The target was a probable UDP-N-acetyl-D-mannosaminuronic acid transferase from Gammaproteobacteria: MAGADLWEALMARAGQNGTPVFLVGGKPEVLAQTEAKLRAQWRVNIVGSQDGYFTPEQRQALFERIHASGAQIVTVAMGSPKQEIFMRDCRKTHPDALYMGVGGTYDVFTGHVKRAPKIWQNLGLEWLYRLLSQPSRITRQLRLLRYLRWHYTGNL

The starting design was a minibinder of 90 residues: DDDEDRETLIRAVEMFFDVLEEQVDDGDEEARRFIRENRSRVLDKIRKNGSSVFIHIHGDDDDGVKIDLVVSDDDDDDDDDDRFILFIAR

Predicted complex (target, then binder):
Amino acid sequence: MAGADLWEALMARAGQNGTPVFLVGGKPEVLAQTEAKLRAQWRVNIVGSQDGYFTPEQRQALFERIHASGAQIVTVAMGSPKQEIFMRDCRKTHPDALYMGVGGTYDVFTGHVKRAPKIWQNLGLEWLYRLLSQPSRITRQLRLLRYLRWHYTGNL
Amino acid sequence: DDDEDRETLIRAVEMFFDVLEEQVDDGDEEARRFIRENRSRVLDKIRKNGSSVFIHIHGDDDDGVKIDLVVSDDDDDDDDDDRFILFIAR
Repeated sequence: MAGADLWEALMARAGQNGTPVFLVGGKPEVLAQTEAKLRAQWRVNIVGSQDGYFTPEQRQALFERIHASGAQIVTVAMGSPKQEIFMRDCRKTHPDALYMGVGGTYDVFTGHVKRAPKIWQNLGLEWLYRLLSQPSRITRQLRLLRYLRWHYTGNL
Repeated sequence: DDDEDRETLIRAVEMFFDVLEEQVDDGDEEARRFIRENRSRVLDKIRKNGSSVFIHIHGDDDDGVKIDLVVSDDDDDDDDDDRFILFIAR
């Protein structure tokens, strides 16, 4: 059971019950797609949302907006430790809710991240998947220097 | 108000435990027993003092999902928070 599966199951049940849910975190476009998919698929009662790109000056107003929304479940996709800090601080304004830190779950749910792990894992290519998924860490120098290429090309 | 808010939180937490029990394999008796026992403990803490429940899901470094559930009853005393840790094998 993956953590994303647990969150999805919770959202489906919340939709059945009409439970008010507030979504926090993610990039704006990912959050918007998450909301649309939750509403289309399970009719989730989303009483509010906020992408992860708010300023420190906006935090208290956000907590008040979450409280005013009547949310009973608040899911936070900001990564550790930011999401834990957010939830700890938000409860001071909105105490009577179930808070769930979900990391990159919105990106997984909308298909923006990690749709291929089974195939890559089954073929023993997880290292390649991770390398291709982090293009900013791959430089032309790293490709050209090729620690592995010198090792392999000596094999004539 | 406070009573209604507390009851609302209890219903959300009960829903979480119901969902969790459905996701756990039918044959995993250790996980099912742990869920059943901790459901009661968590709900009792909420009824006494707890007004916030945090669920931290640590998916899958190796063989499962770790669920770290914290019931907080006081902003100023993190050491008195009750923590319930459930590990579910994959």

The site combined a largely hydrophobic helical surface, around target L6, A9, L10 and R13, with a strand running from target A97 to G101. The binder's first helix laid M15, F16, V19 and L20 against the helical surface, and its E22 formed a salt bridge with target R13. Its first strand paired with the target strand through the backbones of binder V53 and I55, while binder F54 rested against target M87, R91 and Y99.

Every structure and effect described here was predicted by computation, and none was measured. Each trial was built on and compared with the best design so far, called the parent.

## Trial 1: D5S and L20Y

With D5S and L20Y, predicted binding was essentially unchanged. Serine removed a negative charge near target D96 while keeping the contact, but tyrosine only grazed target L6, against which leucine had packed. Relieved repulsion may have offset poorer packing, or neither may have mattered much. Neither mutation was kept.

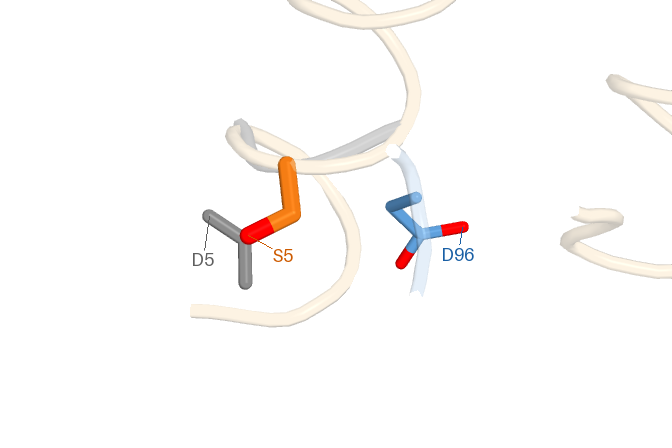
D5S beside target D96, with the old binder laid onto the new pose, the old side chain in gray, the new in orange and the target in blue. Dashes in these pictures mark polar contacts in a single prediction; a bond that most other predictions lack is treated as absent in the text.

## Trial 2: A12L and S52T

A12L and S52T together made the modelled interaction stronger. Alanine had scarcely reached the target, whereas leucine packed against target Q72, A97 and L98. Threonine exchanged the serine's contact with target R91 and hydrogen bond to the P95 backbone for a contact with D96, and the pose shifted. Fuller packing by the larger aliphatic side chain was a plausible cause, although neither mutation was tested alone. Both entered the new parent.

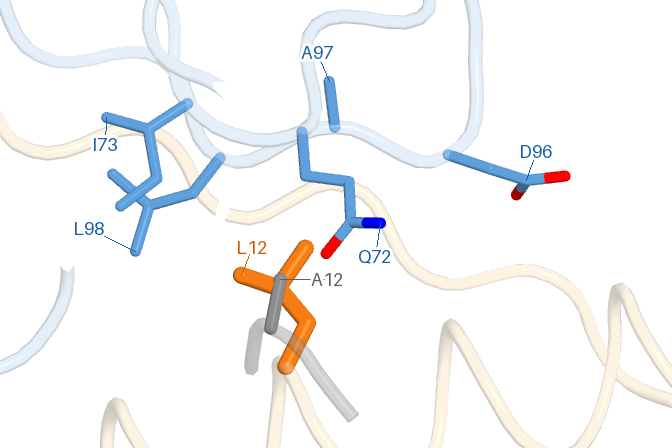
A12L among target Q72, I73, D96, A97 and L98.

## Trial 3: Q23A and D60N

The predicted effect of Q23A with D60N was negative. Alanine gave up the glutamine's packing against target A9. In the parent, binder D60 hydrogen-bonded to the side chain and backbone of target S80, despite lying near the acidic E84; asparagine held no lasting contact. Either loss could have contributed, and the parent was retained.

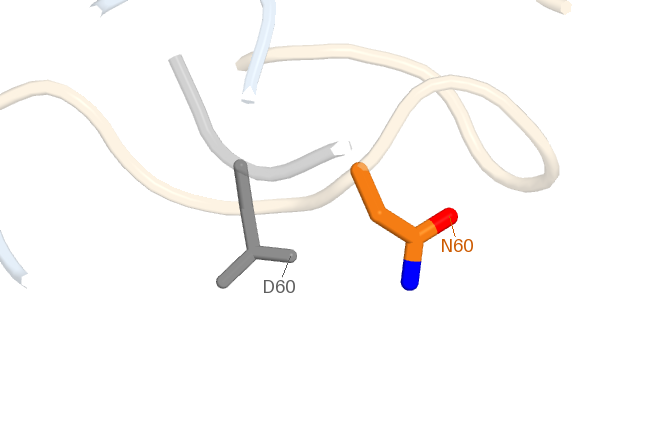
D60N, with the old binder laid onto the new pose.

## Trial 4: L12K and F16L

The variant carrying L12K and F16L underperformed by a wide margin in silico and was discarded. Lysine still touched target Q72 and hydrogen-bonded to T19, but lost the packing against A97 and L98. Binder L16 contacted target L98, as phenylalanine had. The pose shifted, breaking backbone hydrogen bonds to target G101 and M1. A long charged side chain, reduced bulk at position 16, or both may have unsettled the helix's fit.

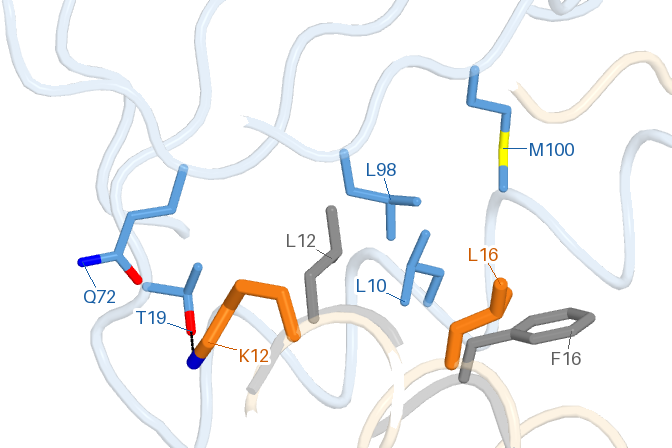
L12K and F16L near target L10, T19, Q72, L98 and M100, with the old binder superposed.

## Trial 5: I57A and D61Q

Predicted binding was reduced by I57A and D61Q, and the parent stood. Alanine preserved a backbone hydrogen bond to target G101 but lost the one to Y99, along with the isoleucine's packing against L6, L98 and M100. Binder position 61 went from no stable contact to brushing target V108. The missing hydrophobic bulk seemed the likelier cause.

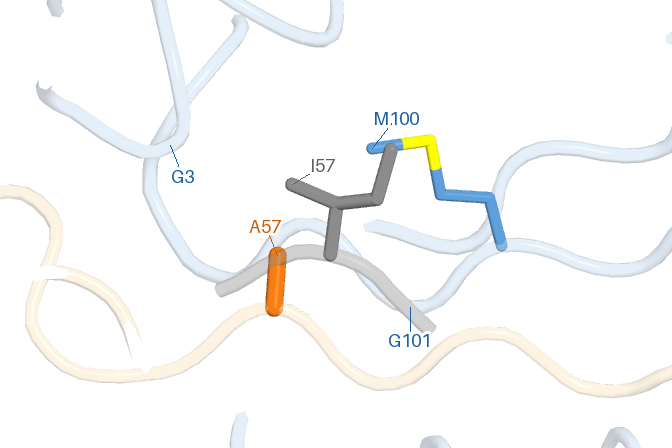
I57A near target G3, M100 and G101, with the old binder superposed.

## Trial 6: L12D and D60G

L12D combined with D60G performed about as well as the parent in silico and was not adopted. Aspartate retained only the contact with target Q72, and glycine lost the hydrogen bonds to target S80. In the shifted pose, binder L9 took up packing against target A97 and L98, perhaps standing in for L12. Neither binder L12 nor D60 therefore appeared indispensable.

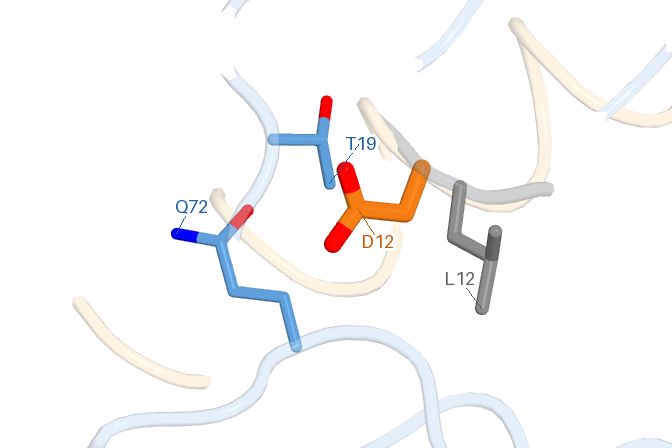
L12D near target T19 and Q72, with the old binder superposed.

## Trial 7: F54Y and A89M

By the model, F54Y and A89M made the design less likely to bind, and both were dropped. Tyrosine kept the contact with target R91 and exchanged P95 for Y99. Methionine made no persistent contact, whereas binder A89 had formed a backbone hydrogen bond with target M1. These changes did not reveal which mutation was responsible.

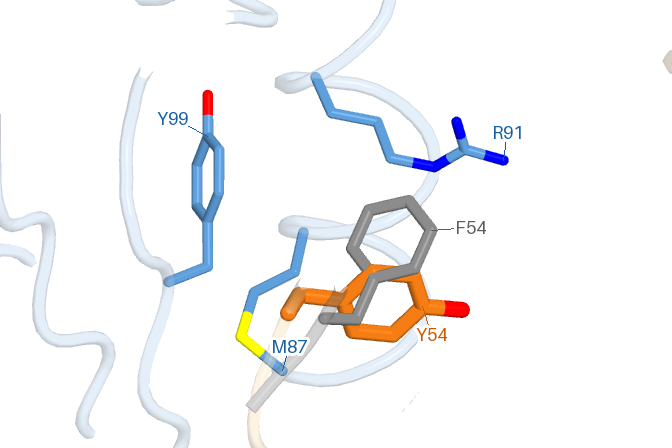
F54Y near target M87, R91 and Y99, with the old binder superposed.

## Trial 8: V53G

V53G alone weakened the modelled interaction and was not kept. Valine had only brushed target D96, and glycine brushed P95 and D96, so direct contacts explained little. The pose shifted, however, and binder I57 left target L6. Since β-branched valine favors strand geometry and glycine is flexible, the mutation may have loosened the pairing strand.

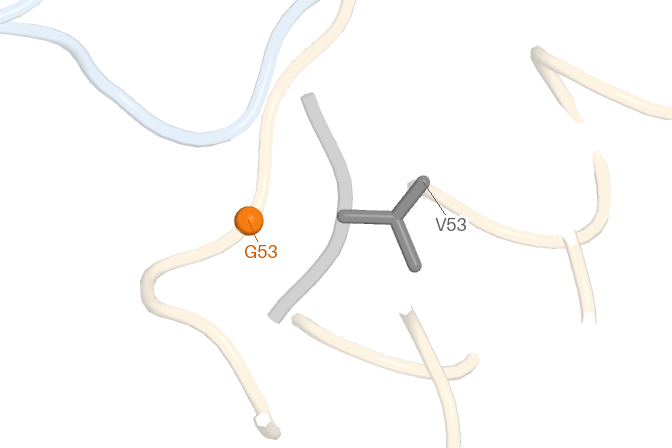
Close-up of the binder mutation V53G.

## Trial 9: Q23M and A89M

The predicted effect of Q23M with A89M was roughly neutral, leaving the parent in place. Binder M23 packed against target D5 and L6 instead of A9. Binder M89 again lost the backbone bond to target M1 and only skimmed A2 and R130. This tolerance of A89M cast some suspicion on F54Y in trial 7, although Q23M might have masked a cost here.

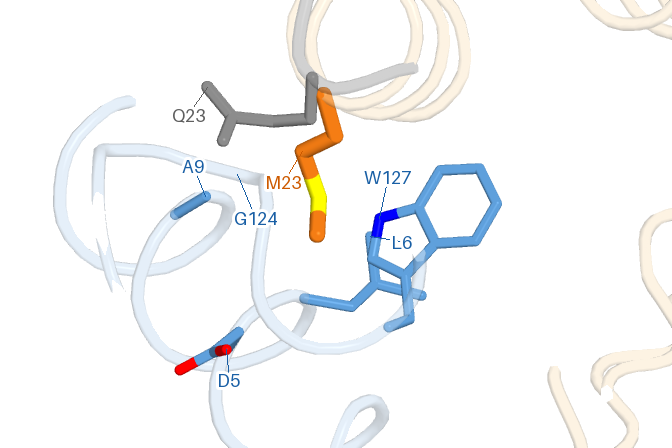
Q23M near target D5, L6, A9, G124 and W127, with the old binder superposed.

## Trial 10: D60E

The D60E variant underperformed in silico and was set aside. Glutamate preserved the charge but lost the aspartate's hydrogen bonds to target S80. Glycine had lost them too, without a net penalty in trial 6, so that loss was an incomplete explanation. The loop may have accommodated a longer side chain poorly.

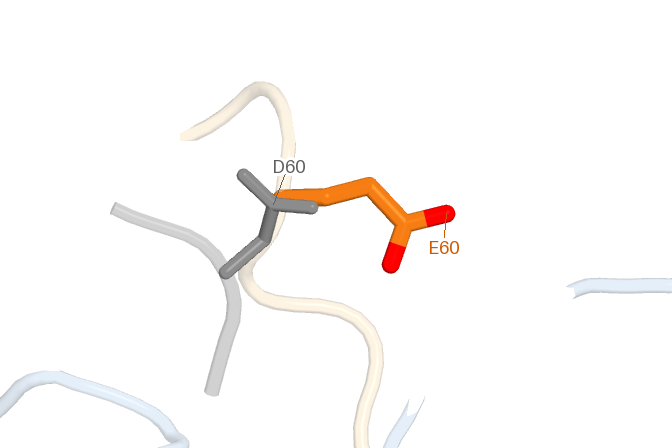
D60E, with the old binder laid onto the new pose.

## Trial 11: V53K

V53K reduced predicted binding, and the parent was kept. Lysine lay at the fringe of target P95 and D96 and, like valine, made little contact; no salt bridge formed with D96. As the pose moved, binder V65 and A89 lost their contacts with target M1. Together with V53G, this suggested that valine mattered by supporting the strand.

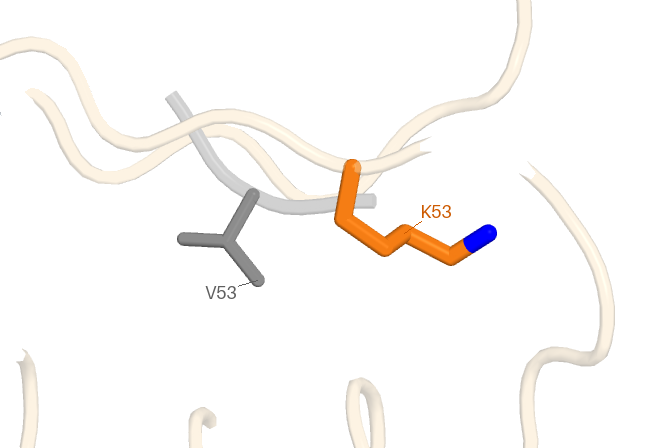
V53K, with the old binder laid onto the new pose.

## Trial 12: S51R

With S51R, predicted binding was improved. Serine had made no stable contact, whereas arginine packed against target P95 and formed both a salt bridge and a backbone hydrogen bond with D96. Its long, positively charged side chain plausibly suited a proline next to an acidic residue. The pose also shifted, bringing binder L12 against target I73 and binder F16 back to target L6. This variant became the parent.

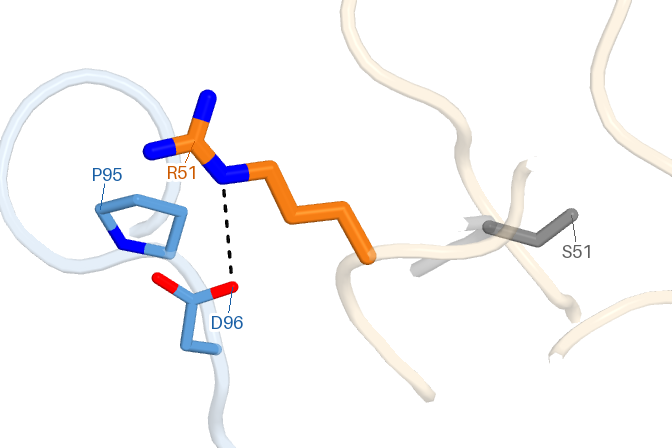
S51R beside target P95 and D96, with the old binder superposed.

## Trial 13: I88V

I88V left the modelled interaction about as strong as before and was not carried forward. Neither side chain engaged the target consistently, which fitted the tolerance of a smaller residue. Binder R51 lost its backbone bond to target D96, while binder T52 gained a hydrogen bond to the backbone of target P95.

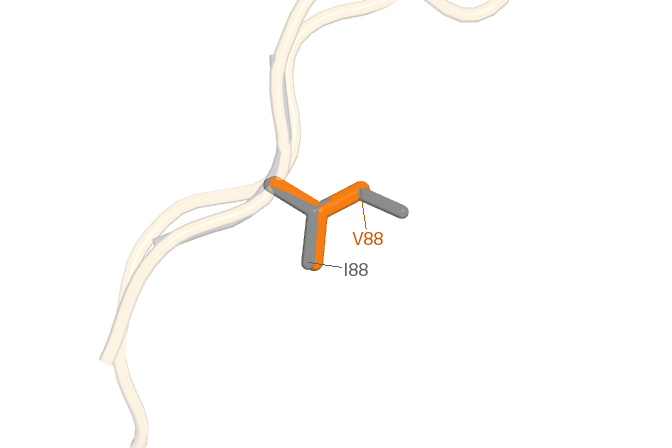
I88V, with the old binder laid onto the new pose.

## Trial 14: H56Y and I57Q

H56Y and I57Q had a negative predicted effect, and the parent remained. Tyrosine added target M87 to the histidine's contact with E84, and glutamine touched target G3 as isoleucine had, so these contacts did not explain the decline. Elsewhere, binder Q23 left target A9. A polar residue at position 57 may have fitted poorly near hydrophobic surface, consistent with trial 5, but neither trial isolated that position.

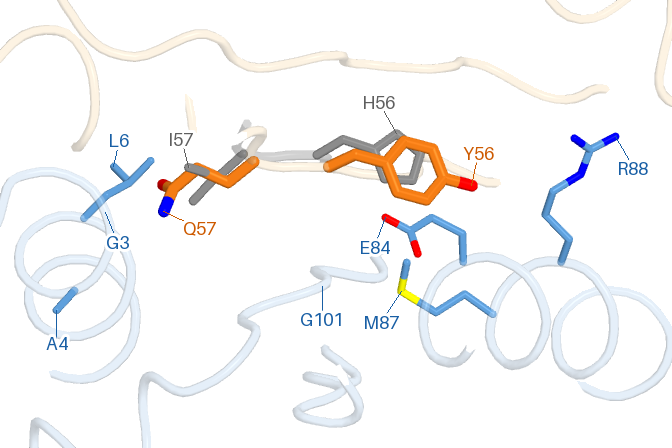
H56Y and I57Q near target G3, L6, E84, M87 and G101, with the old binder superposed.

## Trial 15: H56N and G59D

After H56N and G59D, the design was about as likely to bind as the parent, by the model. Asparagine maintained the contact with target E84. Aspartate, unlike glycine, packed against target A2 and G3 and hydrogen-bonded to the G3 backbone. The added contacts brought no clear benefit, and neither mutation was retained.

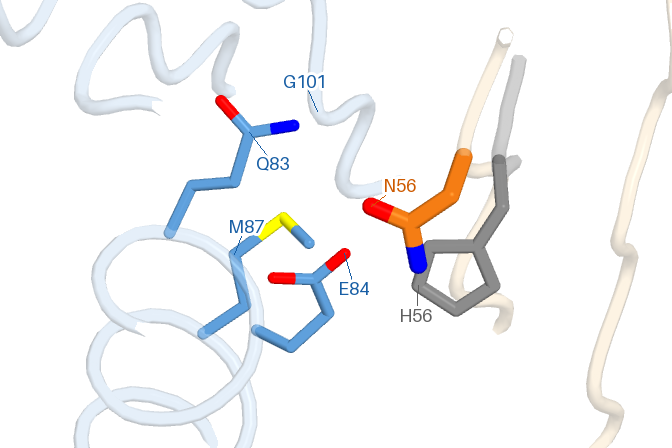
H56N near target Q83, E84, M87 and G101, with the old binder superposed.

## Trial 16: F16R and F87I

The modelled interaction became far weaker with F16R and F87I, which were discarded. In the parent, binder F16 lay against target L6 and binder F87 against target M1. The variant could not be placed reliably, so its contacts were unknown. Introducing a charge into the helix's hydrophobic face was a likely cause, though F87I could also have contributed.

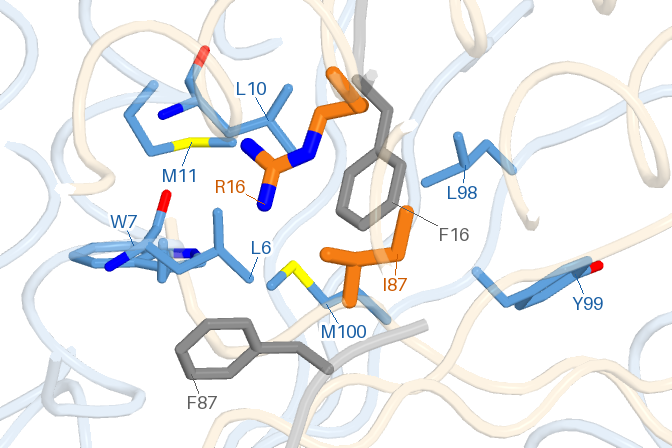
F16R and F87I laid onto the earlier design's pose, with target L6, W7, L10, M11, L98, Y99 and M100.

## Trial 17: D74E

D74E left predicted binding practically unchanged and was not adopted. Aspartate had no regular target contact, and the longer glutamate only just reached target R91. An exchange that preserved charge in a peripheral loop apparently mattered little.

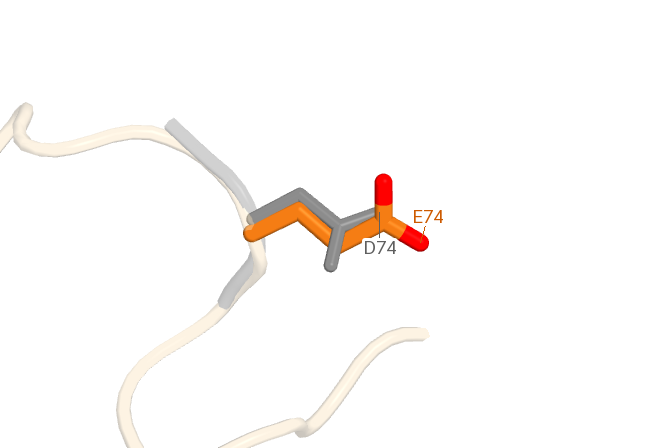
Close-up of the binder mutation D74E.

## The final design and the target's preferences

The best design carried A12L, S52T and S51R, and far outperformed the start in silico, with a confidently predicted interface: DDDEDRETLIRLVEMFFDVLEEQVDDGDEEARRFIRENRSRVLDKIRKNGRTVFIHIHGDDDDGVKIDLVVSDDDDDDDDDDRFILFIAR

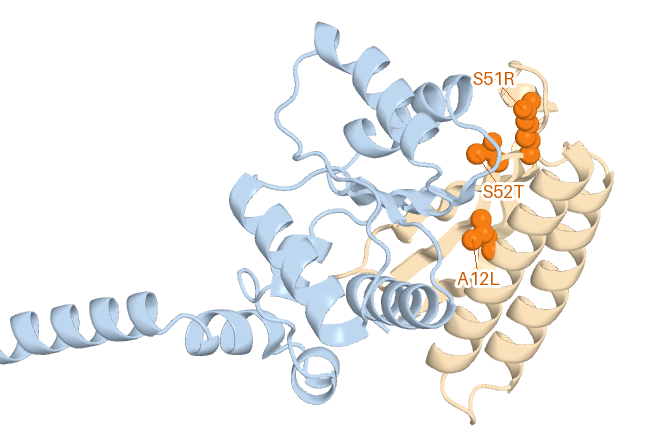
The final complex, with the target in pale blue, the binder in pale orange and side chains differing from the start as orange spheres.

The predictions favored a hydrophobic helix face beside a paired strand. On the binder helix, L12 covered target Q72, I73 and L98, while M15, F16, V19 and L20 covered the patch around target L6 and L10, and the acidic E22 met target R13. On the binder strand, V53 and I55 supplied backbone hydrogen bonds to target A97, Y99 and G101, and the aromatic F54 lay among target M87, R88, R91 and Y99. The best-isolated preferences were for arginine at binder position 51, opposite target D96, valine over glycine or lysine at 53, and aspartate over glutamate at 60.

Paired mutations gave less certain guidance. They favored leucine at 12 with threonine at 52, although aspartate at 12 was tolerated alongside D60G, and they favored keeping phenylalanine at 16 and 54 and a bulky aliphatic residue at 57. Both of the largest predicted losses included a replacement of F16. Overall, the predictions argued against shrinking these hydrophobic side chains or placing positive charge in the helix's binding face, and for putting charged residues at the rim, where the target offered an opposite charge.